Tuning a nanobody against a fungal DRBM protein

A tryptophan on a beta strand is the landmark of this binding site, with a valine, a leucine and an arginine nearby. It belongs to a DRBM domain-containing protein from the fungal group Suillineae, and the binder was a nanobody. All structures and outcomes here are model predictions, so experiments might tell a different story.

The target, possibly one domain of a longer protein: MLIFSLIDQRMQLNNYLQRRFRSTRDVQLVESATGPAHAQWWTVVVFFRHIEYGRGVGLTKSSATELACQMALQALMQPGAGH

The starting nanobody: QVQLVESGGGLVQAGGSLRLSCAASGFTARISLRAWFRRAPGKEREFVAYIYDQYPIAEYTDSVKGRFTISRDHAKNTVSLQMNSLRPEDTAVYYCAKGDLNPGPLDVYWGQGTRVTVSA

This is the structural model for those sequences.
Amino acid sequence: MLIFSLIDQRMQLNNYLQRRFRSTRDVQLVESATGPAHAQWWTVVVFFRHIEYGRGVGLTKSSATELACQMALQALMQPGAGH
Amino acid sequence: QVQLVESGGGLVQAGGSLRLSCAASGFTARISLRAWFRRAPGKEREFVAYIYDQYPIAEYTDSVKGRFTISRDHAKNTVSLQMNSLRPEDTAVYYCAKGDLNPGPLDVYWGQGTRVTVSA
Repeated sequence: MLIFSLIDQRMQLNNYLQRRFRSTRDVQLVESATGPAHAQWWTVVVFFRHIEYGRGVGLTKSSATELACQMALQALMQPGAGH
Repeated sequence: QVQLVESGGGLVQAGGSLRLSCAASGFTARISLRAWFRRAPGKEREFVAYIYDQYPIAEYTDSVKGRFTISRDHAKNTVSLQMNSLRPEDTAVYYCAKGDLNPGPLDVYWGQGTRVTVSA
């Protein structure tokens, strides 16, 4: 999967988890920020069933979330993931 | 020791162009974000543009869209900012920054800055 855009990645992850695992309530996103208010750097970590599947960094919470979800989706699409 | 070194700043007339470069030394991260910030006299440091080291995905602050282009040279571990159609309000010290995403907390590094002056 080529990464040219970080659009709708959270939605695509949720759709995949509902399709494969019949559950999106097992997803947790942990958000954190560092730096002064005018120059914050965001990290988002995606957990599914208490296991980390993706991380993202961005200068907005949204961009960090989209990257984390894309990474999590790629990881969860591997055979055996999510169990 | 992680160091970021900016270059390419200077004095230019409005409408002109400059290319800033930021070389990073000595580390690898699975996901890194490379950014340019600027500080105009009397103002807070503000975001200008960023790009991921590993992906051709970039974002820009609204005031520079269409005029500035951020790019990366993976082989040289360098990020550049091509600044076209410069305006006096672009006058600032420009800083490069790098955010390294590893297992654990995000590591953020800053350069010393390079001055850009745009004369009317």

Residues are numbered sequentially along each chain, not by an antibody scheme. At the start, binder L33, F37, A97, L106, V108 and W110 gathered around target W41. Of the nanobody's three binding loops, CDR1 lay against target V57 to L59, CDR2 reached the target's N-terminal segment and the helix bearing L67 and M71, and CDR3 ran alongside target R55. Each mutant was made from the running best, initially the starting design.

1. The A35V and Y52K mutant was predicted to bind the target less avidly than the running best. In CDR2, Y52 had rested against target L6, V57 and L67 and hydrogen-bonded to the V57 backbone, while A35 in CDR1 had only grazed target W41 and L59. The mutant could not be placed reliably. Lysine plausibly suited that greasy patch poorly, though the larger valine may also have contributed. Neither mutation was kept.

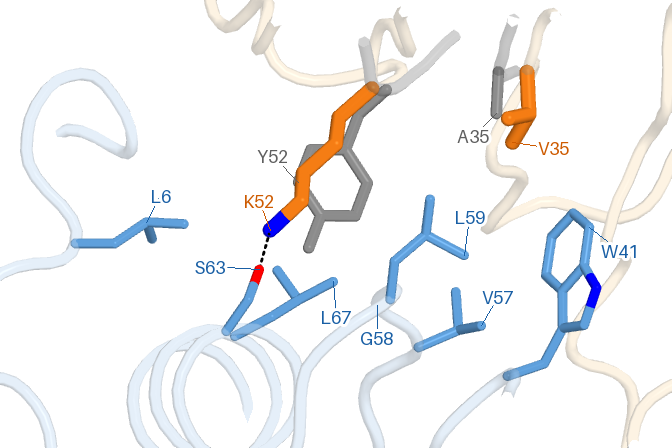
Y52K and A35V near target W41, V57, L59 and L67, with old side chains in gray, new ones in orange and target residues in blue. Here and below, any dashes link polar atoms that lie close in one sampled model; the text goes by what most predictions agree on, which may be fewer bonds.

2. Next came Y50H with Y52R, and predicted affinity worsened sharply. Both mutations replaced CDR2 tyrosines: Y50 had leaned on target L59, and Y52 had spanned target V57 and L67. No trustworthy binding geometry emerged. A charged arginine among hydrocarbon side chains was a reasonable suspect, but its effect could not be separated from the histidine's. The starting design stayed.

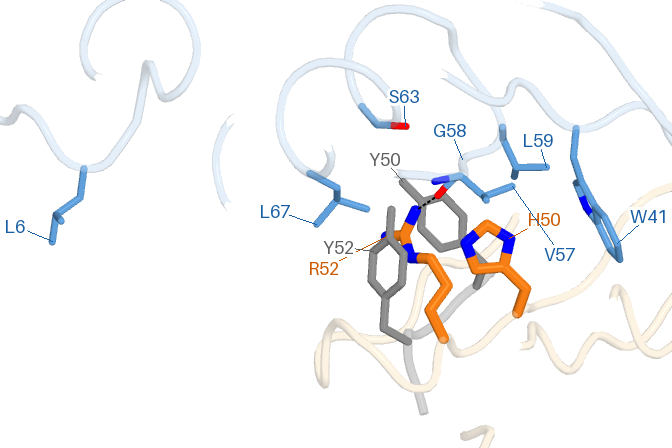
Y52R and Y50H beside target L6, V57, L59 and L67.

3. With N102D, the modelled grip on the target tightened. In CDR3, N102 had made a backbone hydrogen bond to target R55, whereas D102 lay against that arginine without the bond. Elsewhere, binder I31 lost touch with target M71. Aspartate is about the size of asparagine but negatively charged, so attraction to the positive arginine was a likely reason for the gain. This mutant became the running best.

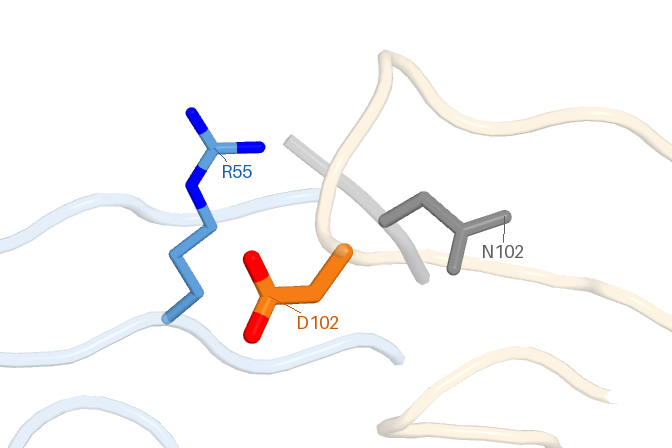
N102D next to target R55.

4. Per the model, Y50G with P103R probably enhanced recognition of the target. Glycine gave up the contact between Y50 and target L59. In CDR3, P103 had only brushed target R55, but R103 made a backbone hydrogen bond to it, and the backbone bond from position 102 returned. Proline restricts a loop's shape and lacks an amide hydrogen, so removing it may have mattered more than adding a charge. Either mutation could have driven the gain, and both were carried forward.

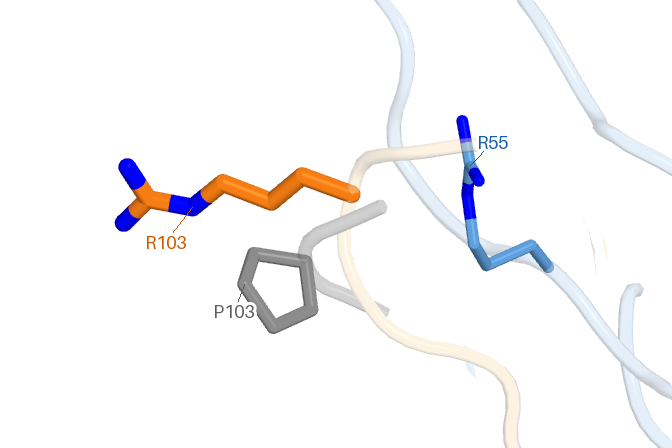
P103R alongside target R55.

5. According to the prediction, G50Y with I57Y made the binder worse at holding the target. The restored Y50 met target L59 and hydrogen-bonded to target S63. Further along CDR2, I57 had been touching target F4 and L6, and Y57 kept only L6. Binder L101 also lost target V57, while binder W110 gained contact with target W41. The added contacts apparently did not repay the cost, and the pair was dropped.

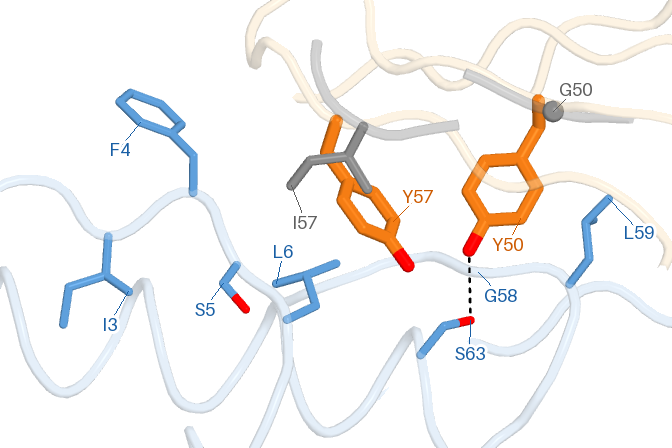
I57Y and G50Y with target F4, L6, L59 and S63.

6. The D53L and I57Y mutant was expected to bind more avidly than the running best. This time Y57 retained target F4 and L6 and also reached Q70 on the target helix, forming a hydrogen bond. Its neighbours P56 and A58 gained backbone-to-backbone hydrogen bonds with target F4, and binder I31 moved from target R55 to L67. Position 53 in CDR2 had no lasting target contact as either residue, though it may have influenced the loop's shape, so the credit belonged to the pair. This became the running best.

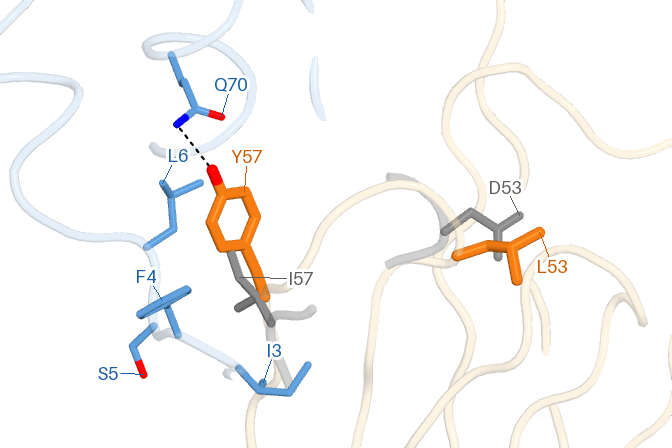
I57Y and D53L shown with target F4, L6 and Q70.

7. G50Y was then paired with G104S, and computed affinity fell steeply. Y50 again met target L59 and hydrogen-bonded to S63, but binder P56 came away from target F4, and binder Y57 lost its bond to target Q70. In CDR3, G104 had made a backbone hydrogen bond to target R55, which serine scarcely reached. The turn may have needed glycine's flexibility, and a second setback involving G50Y suggested that bulk at 50 was unhelpful. Both were discarded.

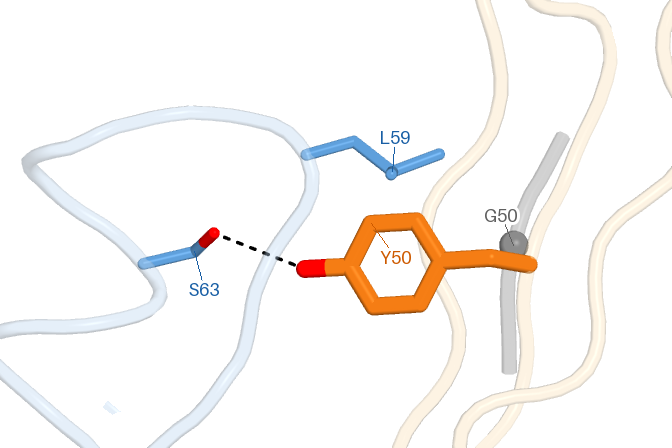
G50Y beside target L59 and S63.

8. The predicted grip of the I31Y mutant loosened greatly. In CDR1, isoleucine had sat against target L67, whereas tyrosine lay on M71. Binder Y55 picked up target L67 and Q70, but binder Y52 lost both its packing and its hydrogen bond at target V57, and binder P56 lost its backbone bond to target F4. The larger ring seemed to unsettle the neighbouring CDR2, and I31 stayed.

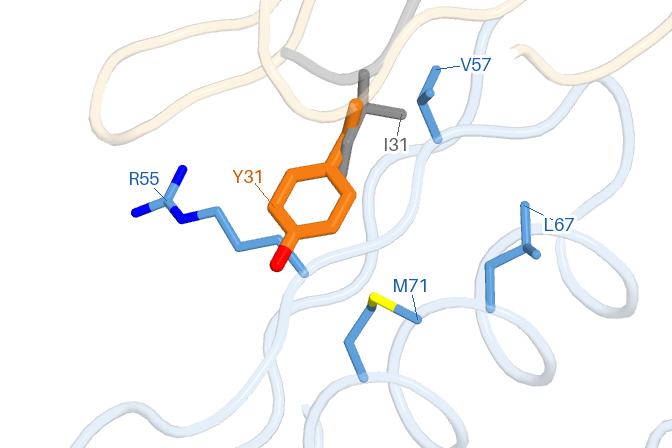
I31Y among target R55, V57, L67 and M71.

9. In the model, R103G with V108T probably impaired recognition of the target. Both CDR3 positions kept their partners: G103 still made the backbone hydrogen bond to target R55, and T108 touched target W41 as valine had. The contacts therefore did not explain the loss. A floppier loop or a polar hydroxyl beside the tryptophan might have been responsible. The running best was unchanged.

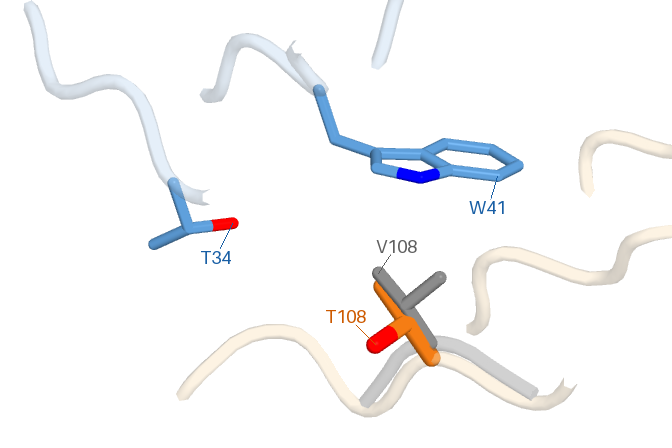
V108T near target T34 and W41.

10. By the prediction, I31T with Y55H made the binder far worse at holding the target. I31 in CDR1 and Y55 in CDR2 had covered target L67 and M71 respectively, a turn apart on the helix. The mutant had no dependable placement. Both replacements were smaller and more polar, which presumably suited this hydrophobic helix face less well, and neither was adopted.

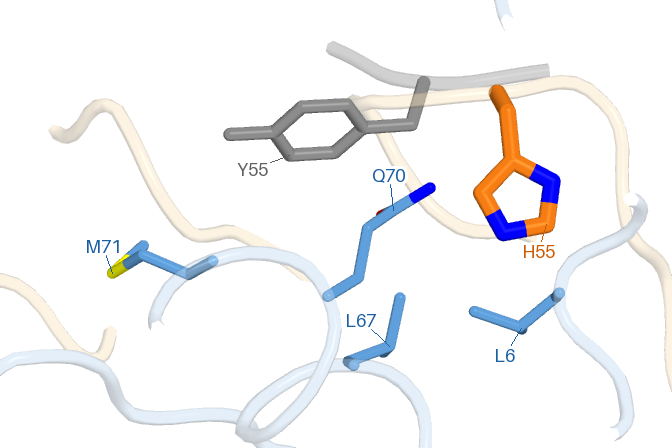
Y55H with target L6, L67, Q70 and M71.

11. The G99E and L106F mutant was predicted to bind much less avidly than the running best. In CDR3, L106 had nestled against target W41 and V57, while G99 had lightly touched the same pair. The model could not settle on a complex. Glutamate may have brought charge into a hydrophobic space, or phenylalanine may have overfilled it. The pair was set aside.

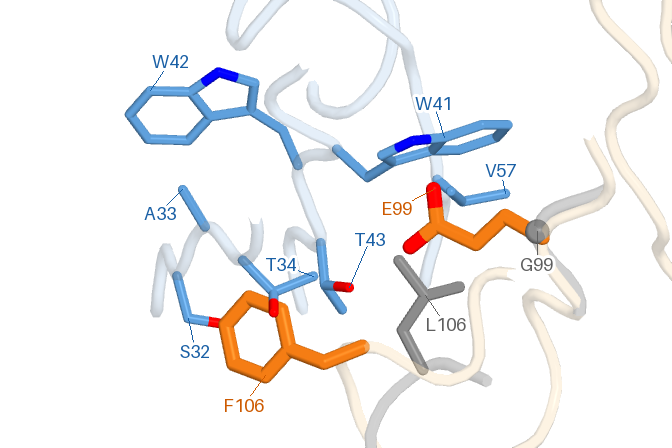
L106F and G99E, laid onto the earlier design's pose, near target T34, W41, T43 and V57.

12. G99Y and V108M followed, and predicted affinity worsened greatly. Both CDR3 positions had faced target W41, V108 firmly and G99 only marginally. The new contacts were too uncertain to read. Since both side chains grew, crowding around the tryptophan was a plausible cause, even with no charge added. Neither mutation went forward.

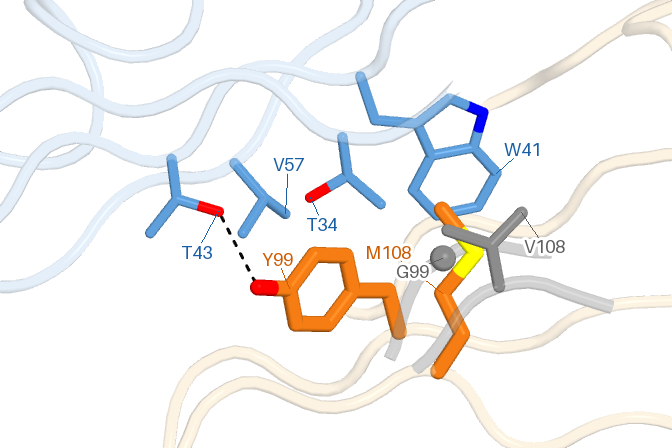
V108M and G99Y beside target T34, W41, T43 and V57.

13. With L33W alone, the computed grip loosened drastically. This CDR1 leucine had sat at the heart of the interface, touching target W41, V57, G58 and L59, and the mutant found no convincing fit. Tryptophan is also hydrophobic, so the likely problem was size and shape: a broad, rigid ring system in a space that suited a compact branched chain. L33 was retained.

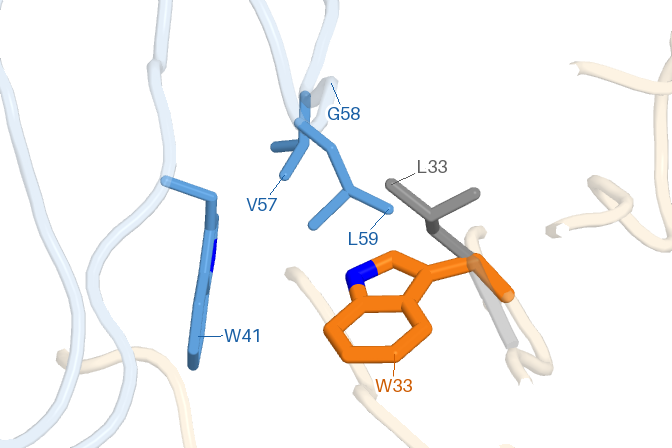
L33W with target W41, V57, G58 and L59.

14. Per the model, I51F with V108S probably impaired recognition severely. I51 in CDR2 had only skimmed target I3, whereas V108 had pressed against target W41. Where the mutant would sit was unclear. Serine offered the tryptophan little hydrocarbon surface, echoing the threonine in mutant 9, although phenylalanine could also have disturbed the nanobody's own packing. The running best stood.

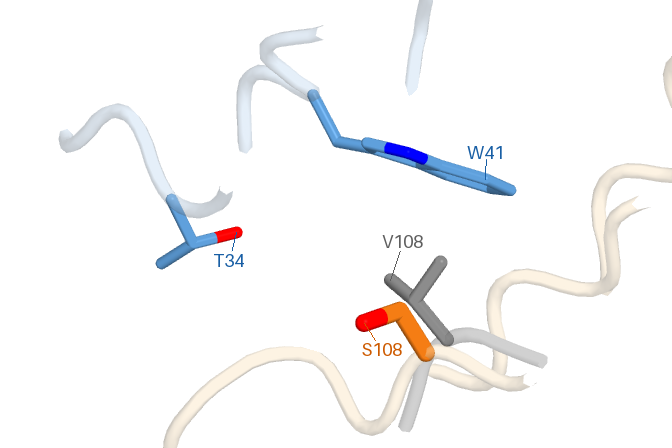
V108S next to target T34 and W41.

15. According to the prediction, Y57H with L106R left the binder much worse at holding the target. Y57 had joined CDR2 to target F4, L6 and Q70, and L106 had joined CDR3 to target W41 and V57. No reliable complex was obtained. The shorter histidine may have fallen short of Q70, while arginine would have put charge on a hydrophobic patch. Both were rejected.

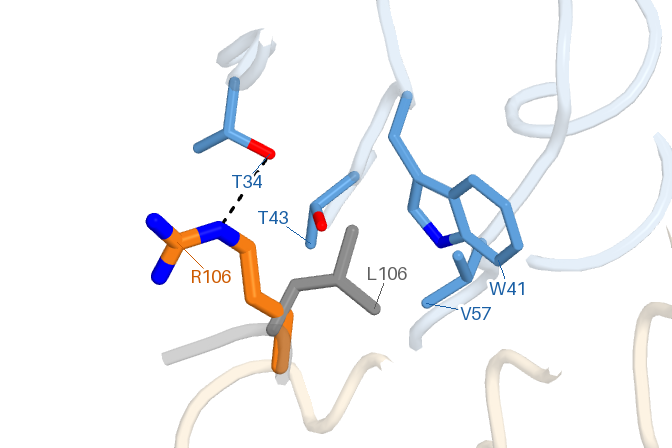
L106R near target T34, W41, T43 and V57.

16. The Y52E and K98Y mutant was expected to bind far less avidly than the running best. Y52 had lain on target V57 and L67 and bonded to the V57 backbone, while K98 in CDR3 had made only glancing contact with target W41. The mutant's position was unresolved. Losing the ring at 52 was again a plausible cause, though K98Y may have done its own harm. Neither was kept.

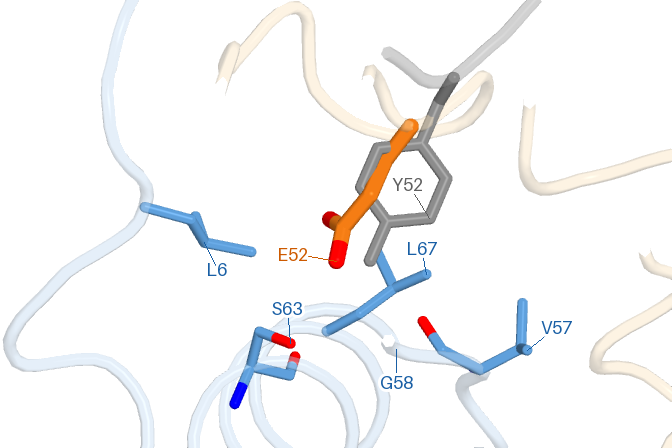
Y52E, laid onto the earlier design's pose, with target L6, V57 and L67.

17. Y52R was combined with G104A, and modelled affinity dropped sharply. These mutations replaced the tyrosine on target V57 and L67 and the glycine whose backbone bonded to target R55. No new contacts could be assigned with confidence. Charges of both signs at 52 had now accompanied losses, as had both small replacements at 104, but always alongside another mutation. The running best remained.

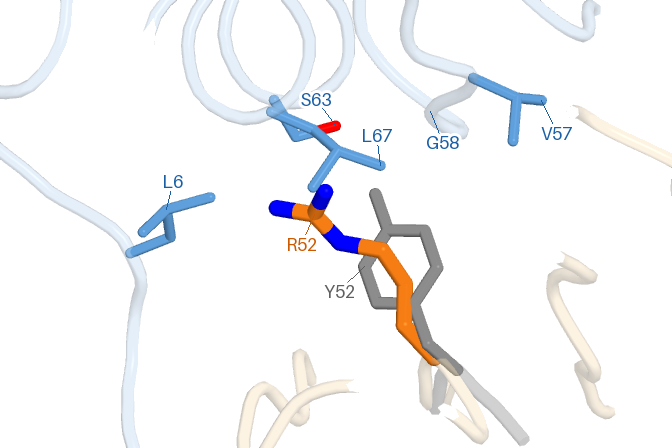
Y52R, overlaid on the earlier design's pose, beside target V57, G58, S63 and L67.

18. The predicted grip of the I51V and Y55K mutant loosened greatly. In CDR2, V51 lost the faint contact with target I3, and K55 lay on target L67, whereas tyrosine had covered M71. Binder I31 shifted from target L67 to R55 and M71, and binder P56 lost its packing and backbone bond with target F4. Lysine may have been a poor substitute for a ring on this helix, though the valine's role was not isolated. The pair was not taken up.

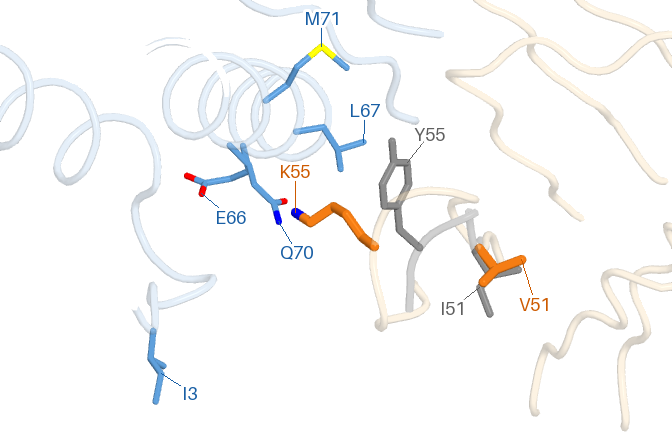
Y55K and I51V with target I3, L67, Q70 and M71.

The overall best was mutant 6, carrying Y50G, D53L, I57Y, N102D and P103R. It was predicted to bind far better than the starting design, and its interface was modelled with confidence.

Its sequence: QVQLVESGGGLVQAGGSLRLSCAASGFTARISLRAWFRRAPGKEREFVAGIYLQYPYAEYTDSVKGRFTISRDHAKNTVSLQMNSLRPEDTAVYYCAKGDLDRGPLDVYWGQGTRVTVSA

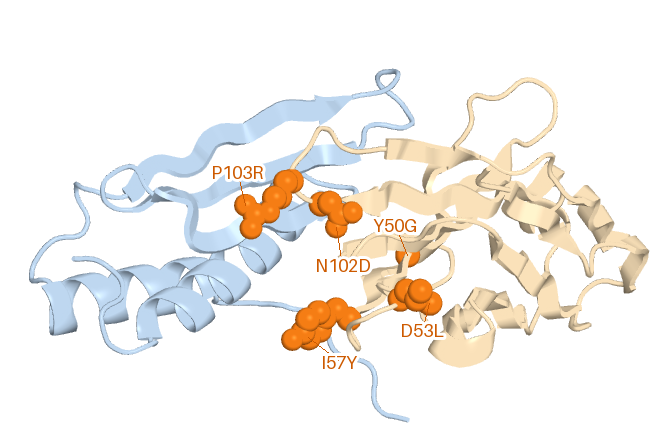
The whole final complex, with the target in pale blue, the binder in pale orange and side chains that differ from the start as orange spheres.

What did this target want from a binder? Around target W41, V57 and L59, the predictions favored hydrophobic side chains of closely matched size: aliphatic L33, L106 and V108, small A97 and G99, and the framework rings F37 and F47. Toward the target helix, they favored I31 and tyrosines at 52, 55 and 57. Y52 and Y57 combined packing with hydrogen bonding, while the backbones of P56 and A58 paired with target F4. Beside target R55, they favored aspartate at 102 and a loop able to offer backbone hydrogen bonds from 102 to 104, with L101 packed alongside and glycine at 104.

The clearest things to avoid were large aromatics at binder positions 31 and 33, where single mutations caused large predicted losses. Paired mutations argued more tentatively against charge at 52, 55, 99 or 106, polar residues at 108, extra bulk near target W41, and restoring tyrosine at 50, where the best design had a glycine with no stable target contact.